# Nanobody design against a YppF family protein

The target is a YppF family protein from Bacillales, possibly a single domain of it.

Target sequence: MNLEKLISQFIETKNRQPENADELLDFLQRSYLTGQVTLSQYQSLFRVLQDRGAKKPDYFNDETKTETMKA

Starting nanobody, numbered sequentially like the target: QVQLQESGGGLVQPGGSLRLSCAASGSINSFMYMGWYRQDPGKGRELVALIFRDGRTNYAGSVKGRFTISRDNAKNTVYLEMSSLKPEDTAVYYCNATDIGISAPFYNFWGQGTQVTVSS

Structure prediction before any mutation:
Amino acid sequence: MNLEKLISQFIETKNRQPENADELLDFLQRSYLTGQVTLSQYQSLFRVLQDRGAKKPDYFNDETKTETMKA
Amino acid sequence: QVQLQESGGGLVQPGGSLRLSCAASGSINSFMYMGWYRQDPGKGRELVALIFRDGRTNYAGSVKGRFTISRDNAKNTVYLEMSSLKPEDTAVYYCNATDIGISAPFYNFWGQGTQVTVSS
């Protein structure tokens, strides 16, 4: 799974392009929760999105503290 | 800044065909994806088709099987082949190119639009 495939899946689902990296991160997290991506794919893509400006915490990664986003 | 120039719009009979072109002023390989949106007056822009740098495509359900998007990297051009055109395909068609940069927000570039009219 790469970023282009994630964006393609977003567009197929939402019928529009994503507006920013955080929106893609929300979609990635939902895709992980619904079993559409593996943990390894999630971790790789989370890092890619974070490098491109996504600011949400990674509360699904064991290496990341689950702090502010559990509410 | 990249500039996008659409061409190929016009008046066509129902059932007819058109080919839209979108020429970019720079390399289209710098964009993660390019594509086409369309818009009726007073409405929002509707996705029609996208093509990614790796060749992956997405189509709106209303145009699948009738429209084909393609790219020519040597000409820095993206095409939309439209066939079996219907009156509801009447719209201004806009070319879009999107670069997902190092920071948010995403960089979107739009053309000026080309009118497609499927006659009644």
């Amino acid at each position: 799974m790469n970023l282009e495939k994630l964006i393609s899946q977003f567009i197929e689902t939402k019928n529009r392009q994503p507006e920013n990296a955080d929106e893609l991160l929300d979609f990635l997290q939902r895709s992980y929760l619904t079993g559409q991506v593996t943990l390894s794919q999630y971790q790789s893509l989370f890092r890619v999105l974070q490098d491109r400006g996504a600011k949400k915490p990674d509360y699904f990664n064991d290496e990341t503290k689950t702090e502010t986003m559990k509410a | 800044q990249v500039q996008l120039q659409e061409s190929g719009g016009g008046l066509v009979q129902p059932g007819g065909s058109l080919r839209l072109s979108c020429a970019a002023s720079g390399s289209i390989n710098s964009f993660m994806y390019m594509g086409w949106y369309r818009q009726d007056p007073g409405k929002g822009r509707e996705l029609v088709a996208l093509i990614f740098r790796d060749g992956r495509t997405n189509y709106a359900g209303s145009v699948k099987g009738r429209f084909t998007i393609s790219r020519d990297n040597a000409k820095n051009t993206v095409y939309l082949e439209m066939s079996s055109l219907k009156p509801e395909d009447t719209a201004v068609y806009y070319c879009n190119a999107t670069d997902i940069g190092i920071s948010a927000p995403f960089y979107n570039f739009w053309g000026q639009g080309t009118q497609v009219t499927v006659s009644s």

All structures and binding effects here are model predictions, and nothing was measured.

## The CDR3 tip, CDR1 and CDR2

A104G/P105L is predicted to improve binding greatly. The starting design has no reliable docking position, whereas this mutant's CDR3 forms backbone hydrogen bonds from Gly104 to target Ala21 and Arg52. Leu105 makes no lasting contact. Either mutation could let the loop reshape, and both enter the template, the best design so far.

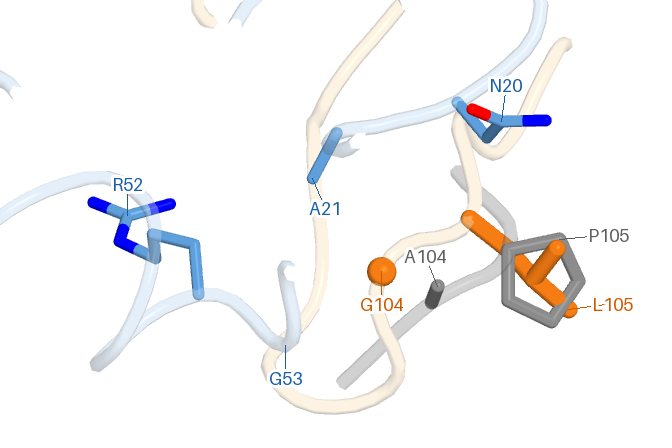
A104G/P105L near target Ala21 and Arg52, with old side chains gray, new ones orange and target residues blue. Only one of the repeated predictions is pictured each time, with dashes for its possible hydrogen bonds; the text follows the consensus of the predictions, so the two can differ.

The M32N/F52W mutant is predicted to bind far more weakly than the template. In CDR1, Met32 packs against target Glu4 and Ile7, while Asn32 offers only a hydrogen bond to Glu4. In CDR2, Trp52 keeps Phe52's partners, target Glu4, Ile7 and Ser8. Lost nonpolar cover or added bulk may be responsible.

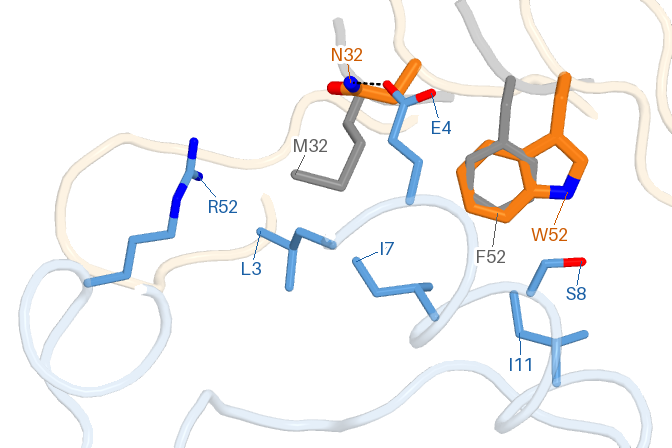
M32N/F52W near target Glu4, Ile7 and Ser8.

Y33Q/G104S is expected to weaken binding sharply. Tyr33 in CDR1 lies against target Ile7 and hydrogen-bonds to Gln17, but Gln33 only grazes Ile11 and Gln17. Ser104 loses glycine's backbone bonds, and the binder shifts, pulling Phe52 off target Glu4 and Ile7.

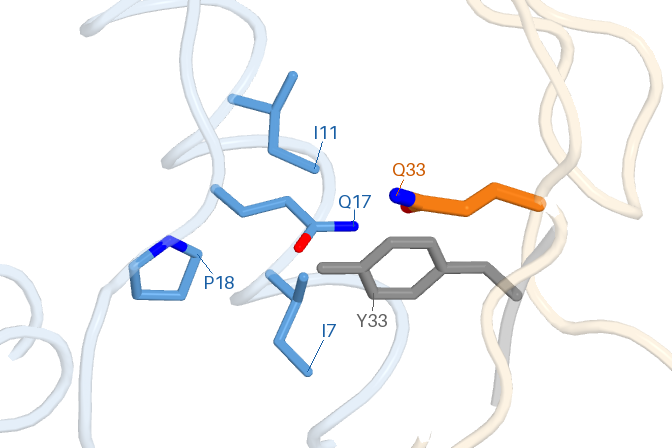
Y33Q near target Ile7, Ile11 and Gln17.

In predicted binding, Y33L/L50V falls far short of the template. No dependable pose emerges. Leucine lacks Tyr33's ring and hydroxyl, and valine shortens Leu50, the CDR2 residue resting on target Ile11, so both may leave gaps.

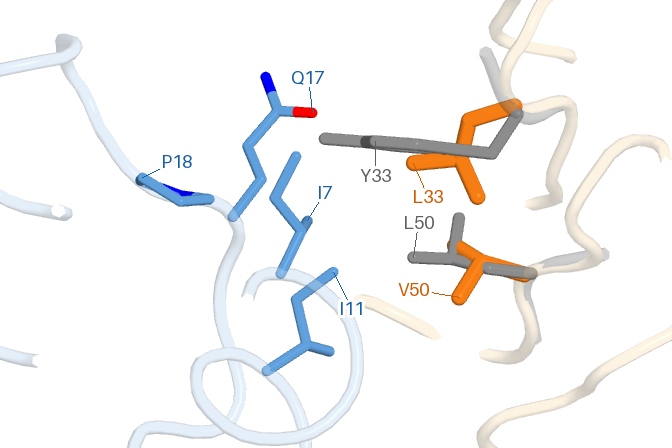
Y33L/L50V laid onto the template's pose, near target Ile7, Ile11 and Gln17.

## Binder position 104

Predicted affinity for G104V: reduced. The backbone bonds to target Ala21 and Arg52 disappear, and valine merely brushes Arg52. A branched side chain probably hinders the close approach that glycine allows.

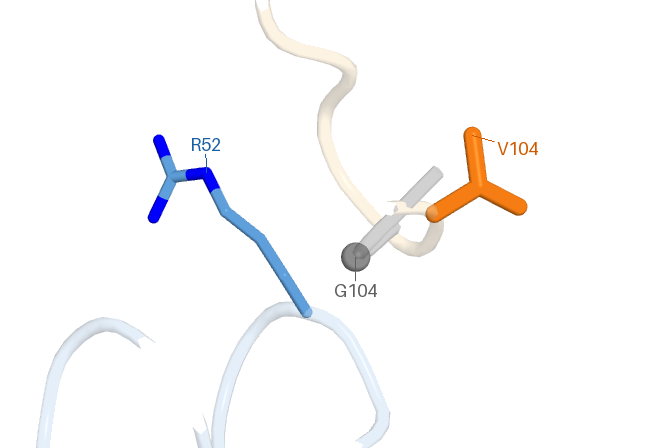
G104V beside target Arg52, with the old binder laid onto the new pose.

F52I/G104N weakens binding in the model. Ile52 keeps phenylalanine's partners, and Asn104 retains both backbone bonds while adding contacts with target Asp22 and Gly53. Elsewhere, target Glu12 loses its bonds to binder Asn58 and Lys64, and Gln17 trades its hydrogen bond with Tyr33 for one with Tyr37. The contacts give no clear cause.

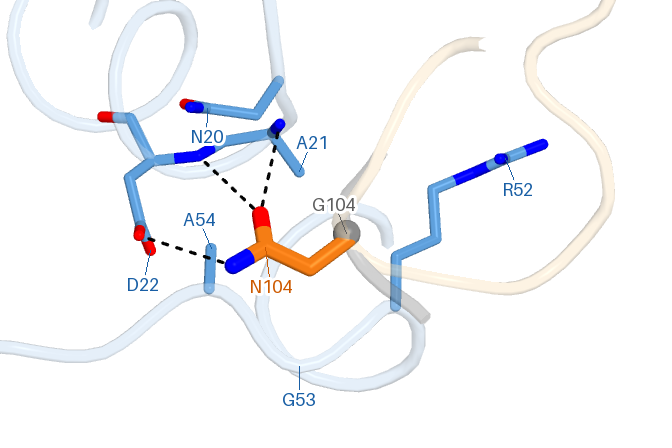
G104N near target Ala21, Asp22, Arg52 and Gly53.

## CDR2 opposite target Glu4

The R53D mutant is computed to bind far more weakly than the template. Binder Arg53 forms a salt bridge with target Glu4, and with aspartate there the model cannot place the binder reliably. A second acid beside the binder's Asp54 probably repels Glu4.

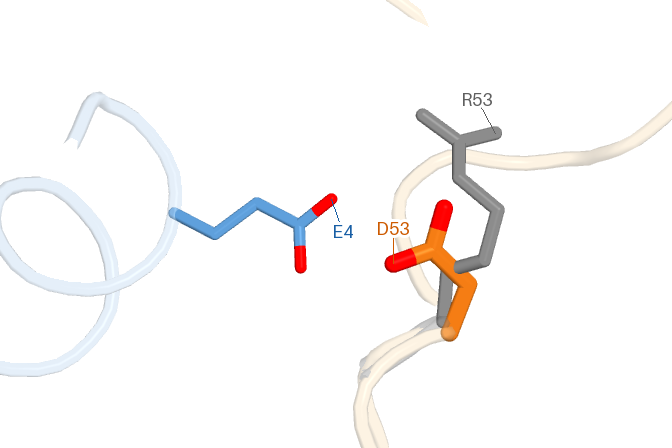
R53D laid onto the template's pose, near target Glu4.

R53Y/G104A is expected to weaken binding severely. Again no convincing pose forms. Tyrosine cannot make the salt bridge to target Glu4, and alanine replaces the glycine bonded to Ala21 and Arg52, but their effects cannot be separated.

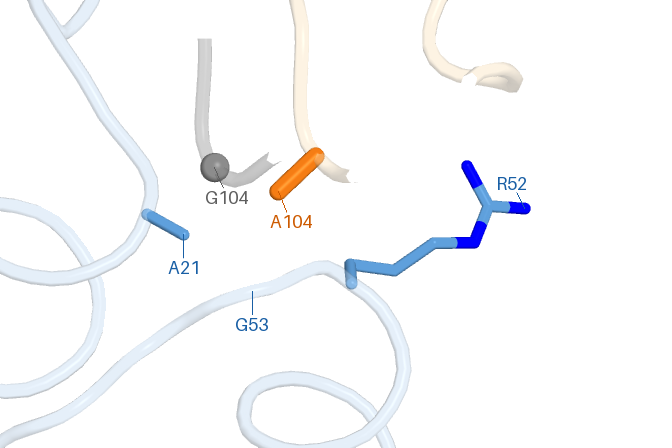
G104A laid onto the template's pose, near target Ala21 and Arg52.

In predicted binding, D54S outperforms the template. Binder Asp54 sits close to target Glu4, negative charge against negative charge. Serine hydrogen-bonds to Glu4 through both side chain and backbone, which likely turns repulsion into attraction. The gain comes even though Arg53's salt bridge is lost, so that bridge appears dispensable. D54S joins the template.

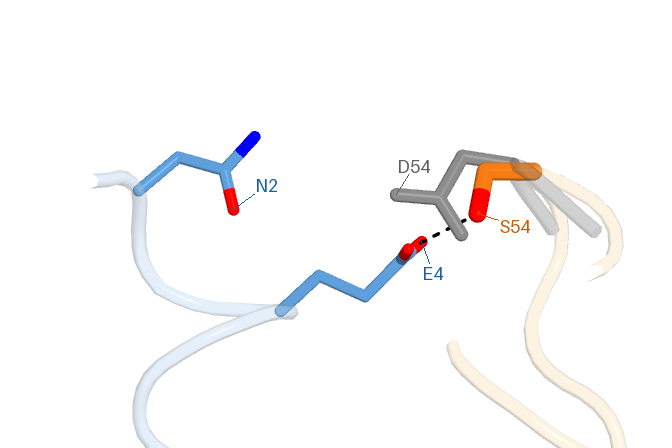
D54S near target Asn2 and Glu4.

## Across CDR2 and CDR3

Predicted affinity for L50K/T98I: greatly reduced. Lys50 hydrogen-bonds to target Gln17 but gives up leucine's packing on Ile11. Ile98, at the base of CDR3, presses on Gln17, which threonine only skims. Putting a charge beside a nonpolar patch may be the larger cost.

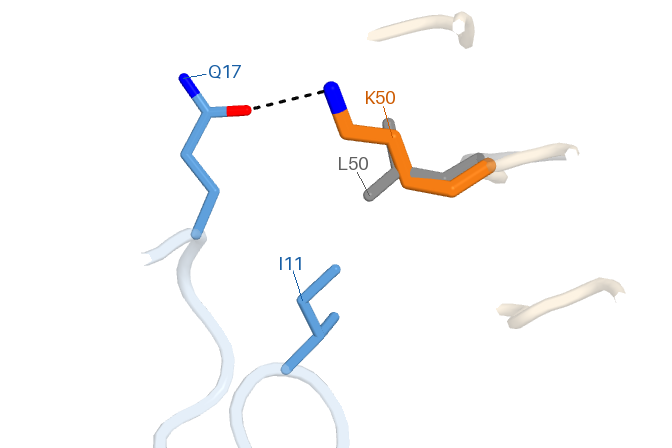
L50K near target Ile11 and Gln17.

R53Y/G104L is predicted to weaken binding. Tyr53, like arginine in this template, hardly reaches target Glu4. Leu104 packs against target Ala21, Leu49 and Arg52 but forfeits the backbone bonds, and binder Ile100 loses its packing on Arg52. The new nonpolar contact does not seem to repay those losses.

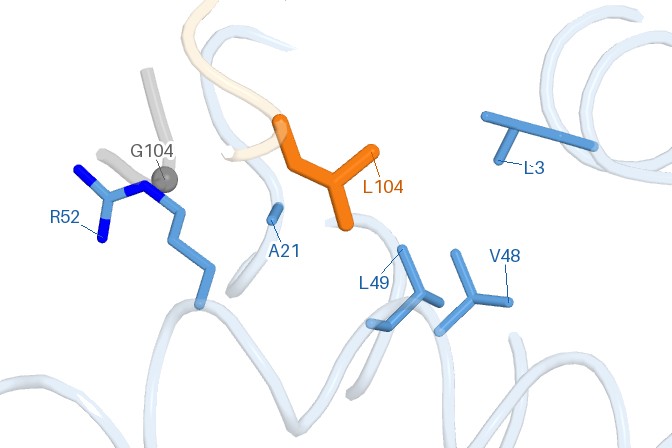
G104L near target Ala21, Leu49 and Arg52, with the old binder laid onto the new pose.

The F52L/S103Y mutant is predicted to show much weaker binding than the template. It has no trustworthy pose. Leucine removes the ring lying across target Glu4, Ile7 and Ser8, while tyrosine adds bulk where Ser103 lightly touches target Arg52 and Gly53. Either could unsettle the fit.

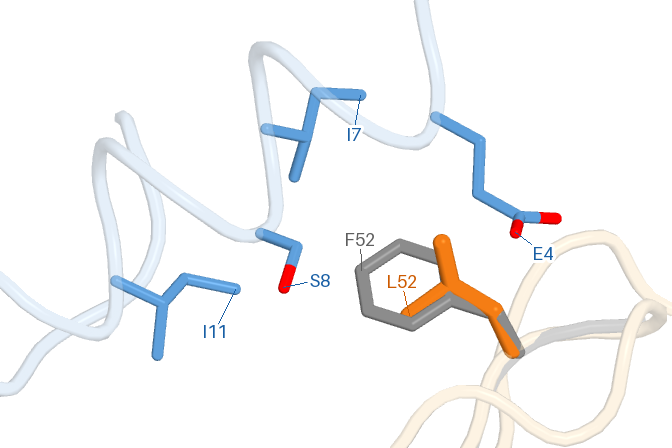
F52L laid onto the template's pose, near target Glu4, Ile7 and Ser8.

N58H/F106V is expected to weaken binding substantially. Asn58 in CDR2 hydrogen-bonds to the side chain and backbone of target Ser8, whereas histidine only rests on Ile11 and Glu12. Phe106 in CDR3 spans target Ile7, Pro18 and Asn20, but the shorter valine reaches just Glu19 and Asn20. Both losses plausibly matter.

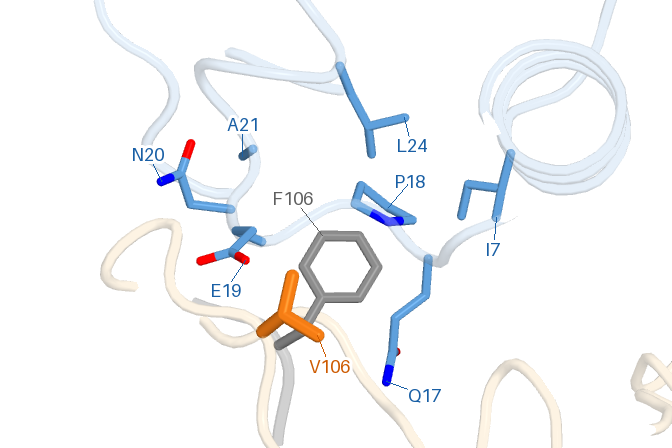
F106V near target Ile7, Pro18, Glu19 and Asn20.

## CDR3 and its CDR2 neighbors

In predicted binding, G104S underperforms the template. Serine makes no stable target contact, so the backbone bonds to Ala21 and Arg52 are gone. Since even this small side chain costs something on its own, the loop probably depends on glycine's conformational freedom.

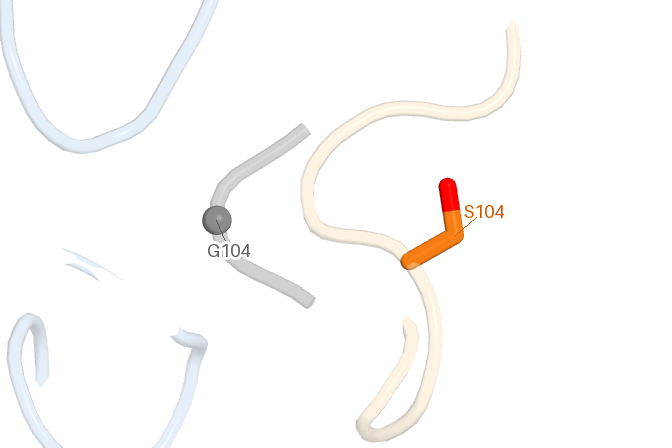
G104S, with the old binder laid onto the new pose and no target residue near enough to draw.

Predicted affinity for S103Y/G104A: reduced. Tyr103 gains a backbone bond to target Arg52, and Ala104 keeps glycine's bonds while packing on target Ala21 and Ala54. These contacts do not explain the decline, though strain in the loop might.

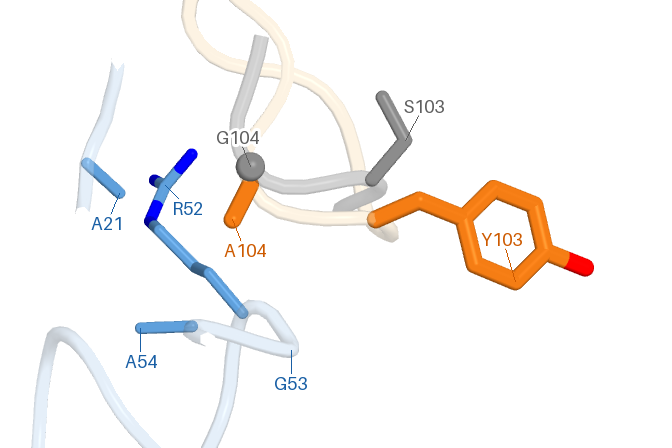
S103Y/G104A near target Ala21, Arg52 and Ala54.

F52R/I100L weakens binding drastically in the model. No settled pose is found. Arginine brings a charge to the site where Phe52 covers target Ile7, and leucine changes the shape of the CDR3 residue packed against target Ala21 and Arg52. Neither mutation is tested alone.

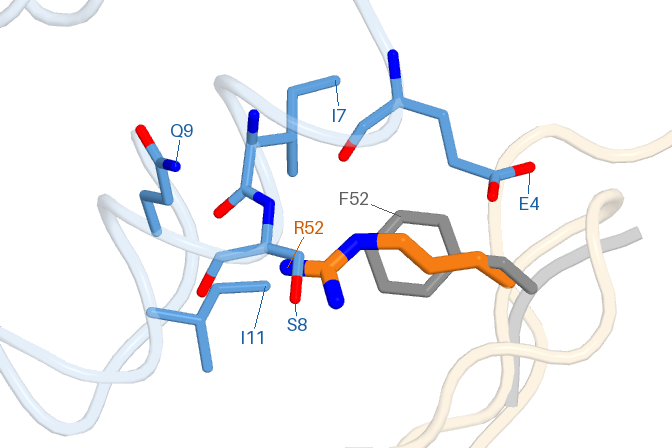
F52R laid onto the template's pose, near target Glu4, Ile7 and Ser8.

The S54R/F106D mutant is computed to bind far more weakly than the template. Arg54 leans on target Glu4 without forming a salt bridge or keeping serine's hydrogen bonds. Asp106 loses all of phenylalanine's packing, and Gly104's backbone bonds go too. An acid likely suits the surface of target Ile7 and Pro18 poorly, and a new salt bridge from binder Asp99 to target Arg52 does not compensate.

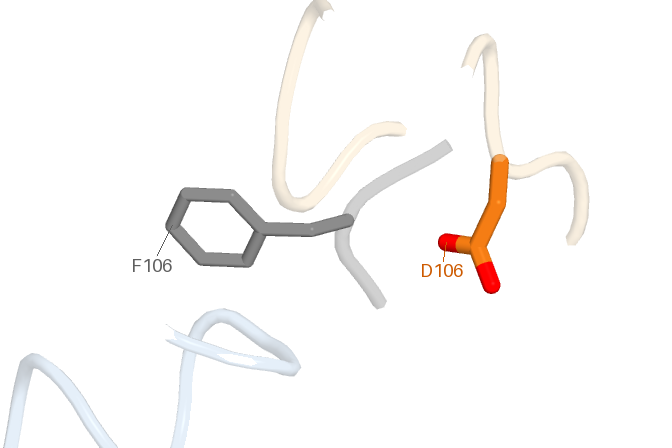
F106D, with the old binder laid onto the new pose and no target residue near enough to draw.

L50I/I100F is expected to improve binding. Ile50 preserves the packing on target Ile11. Phe100 keeps isoleucine's contacts with target Ala21 and Arg52, including the backbone hydrogen bond, and extends to Leu3 and Leu49. Filling this nonpolar pocket more fully is a plausible cause, although the mutations are not separated. Both are kept.

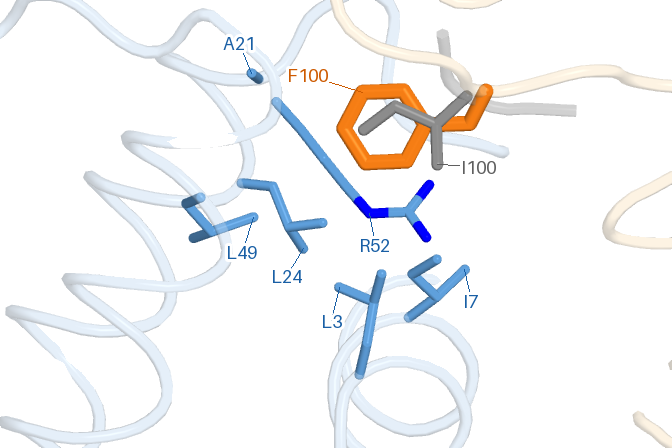
I100F among target Leu3, Ala21, Leu49 and Arg52.

## The resulting interface

The best design carries L50I/D54S/I100F/A104G/P105L. It has a confidently modelled interface and is predicted to bind far better than the starting nanobody.

Final sequence: QVQLQESGGGLVQPGGSLRLSCAASGSINSFMYMGWYRQDPGKGRELVAIIFRSGRTNYAGSVKGRFTISRDNAKNTVYLEMSSLKPEDTAVYYCNATDFGISGLFYNFWGQGTQVTVSS

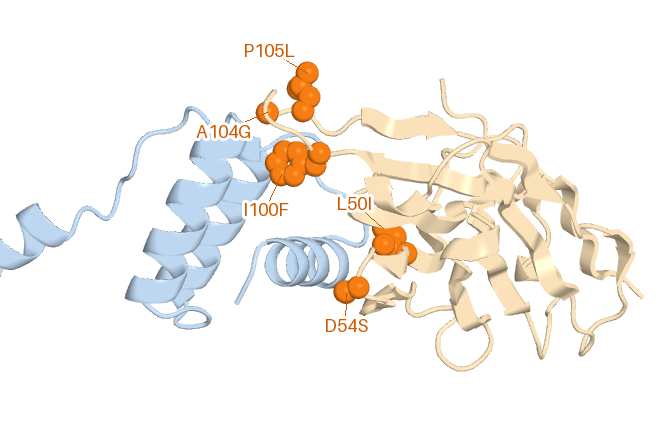
The final complex, with the target pale blue, the binder pale orange and the side chains changed from the start as orange spheres.

## What the target wants

The predictions favor nonpolar cover over target Ile7 and Ile11, supplied by binder Met32, Tyr33, Phe52 and Phe106 together with leucine or isoleucine at position 50. They also favor Phe100 in the pocket of target Leu3, Ala21, Leu49 and Arg52. Much of this evidence comes from paired mutations, so individual contributions are uncertain.

Single mutations support two choices most directly: glycine at binder position 104, whose backbone bonds to target Ala21 and Arg52, and a small, neutral hydrogen-bonding residue at binder position 54, facing target Glu4.

Polar partners complete the modelled interface. Binder Arg56 pairs with target Glu4, Asn58 with Ser8, and Lys64 with Glu12, while binder Tyr33, Tyr37, Thr98 and Asn108 hydrogen-bond to target Gln17.

The predictions disfavor acids at binder positions 53 and 54, every side chain tried at 104, and charged or smaller replacements for the residues covering the target's nonpolar face.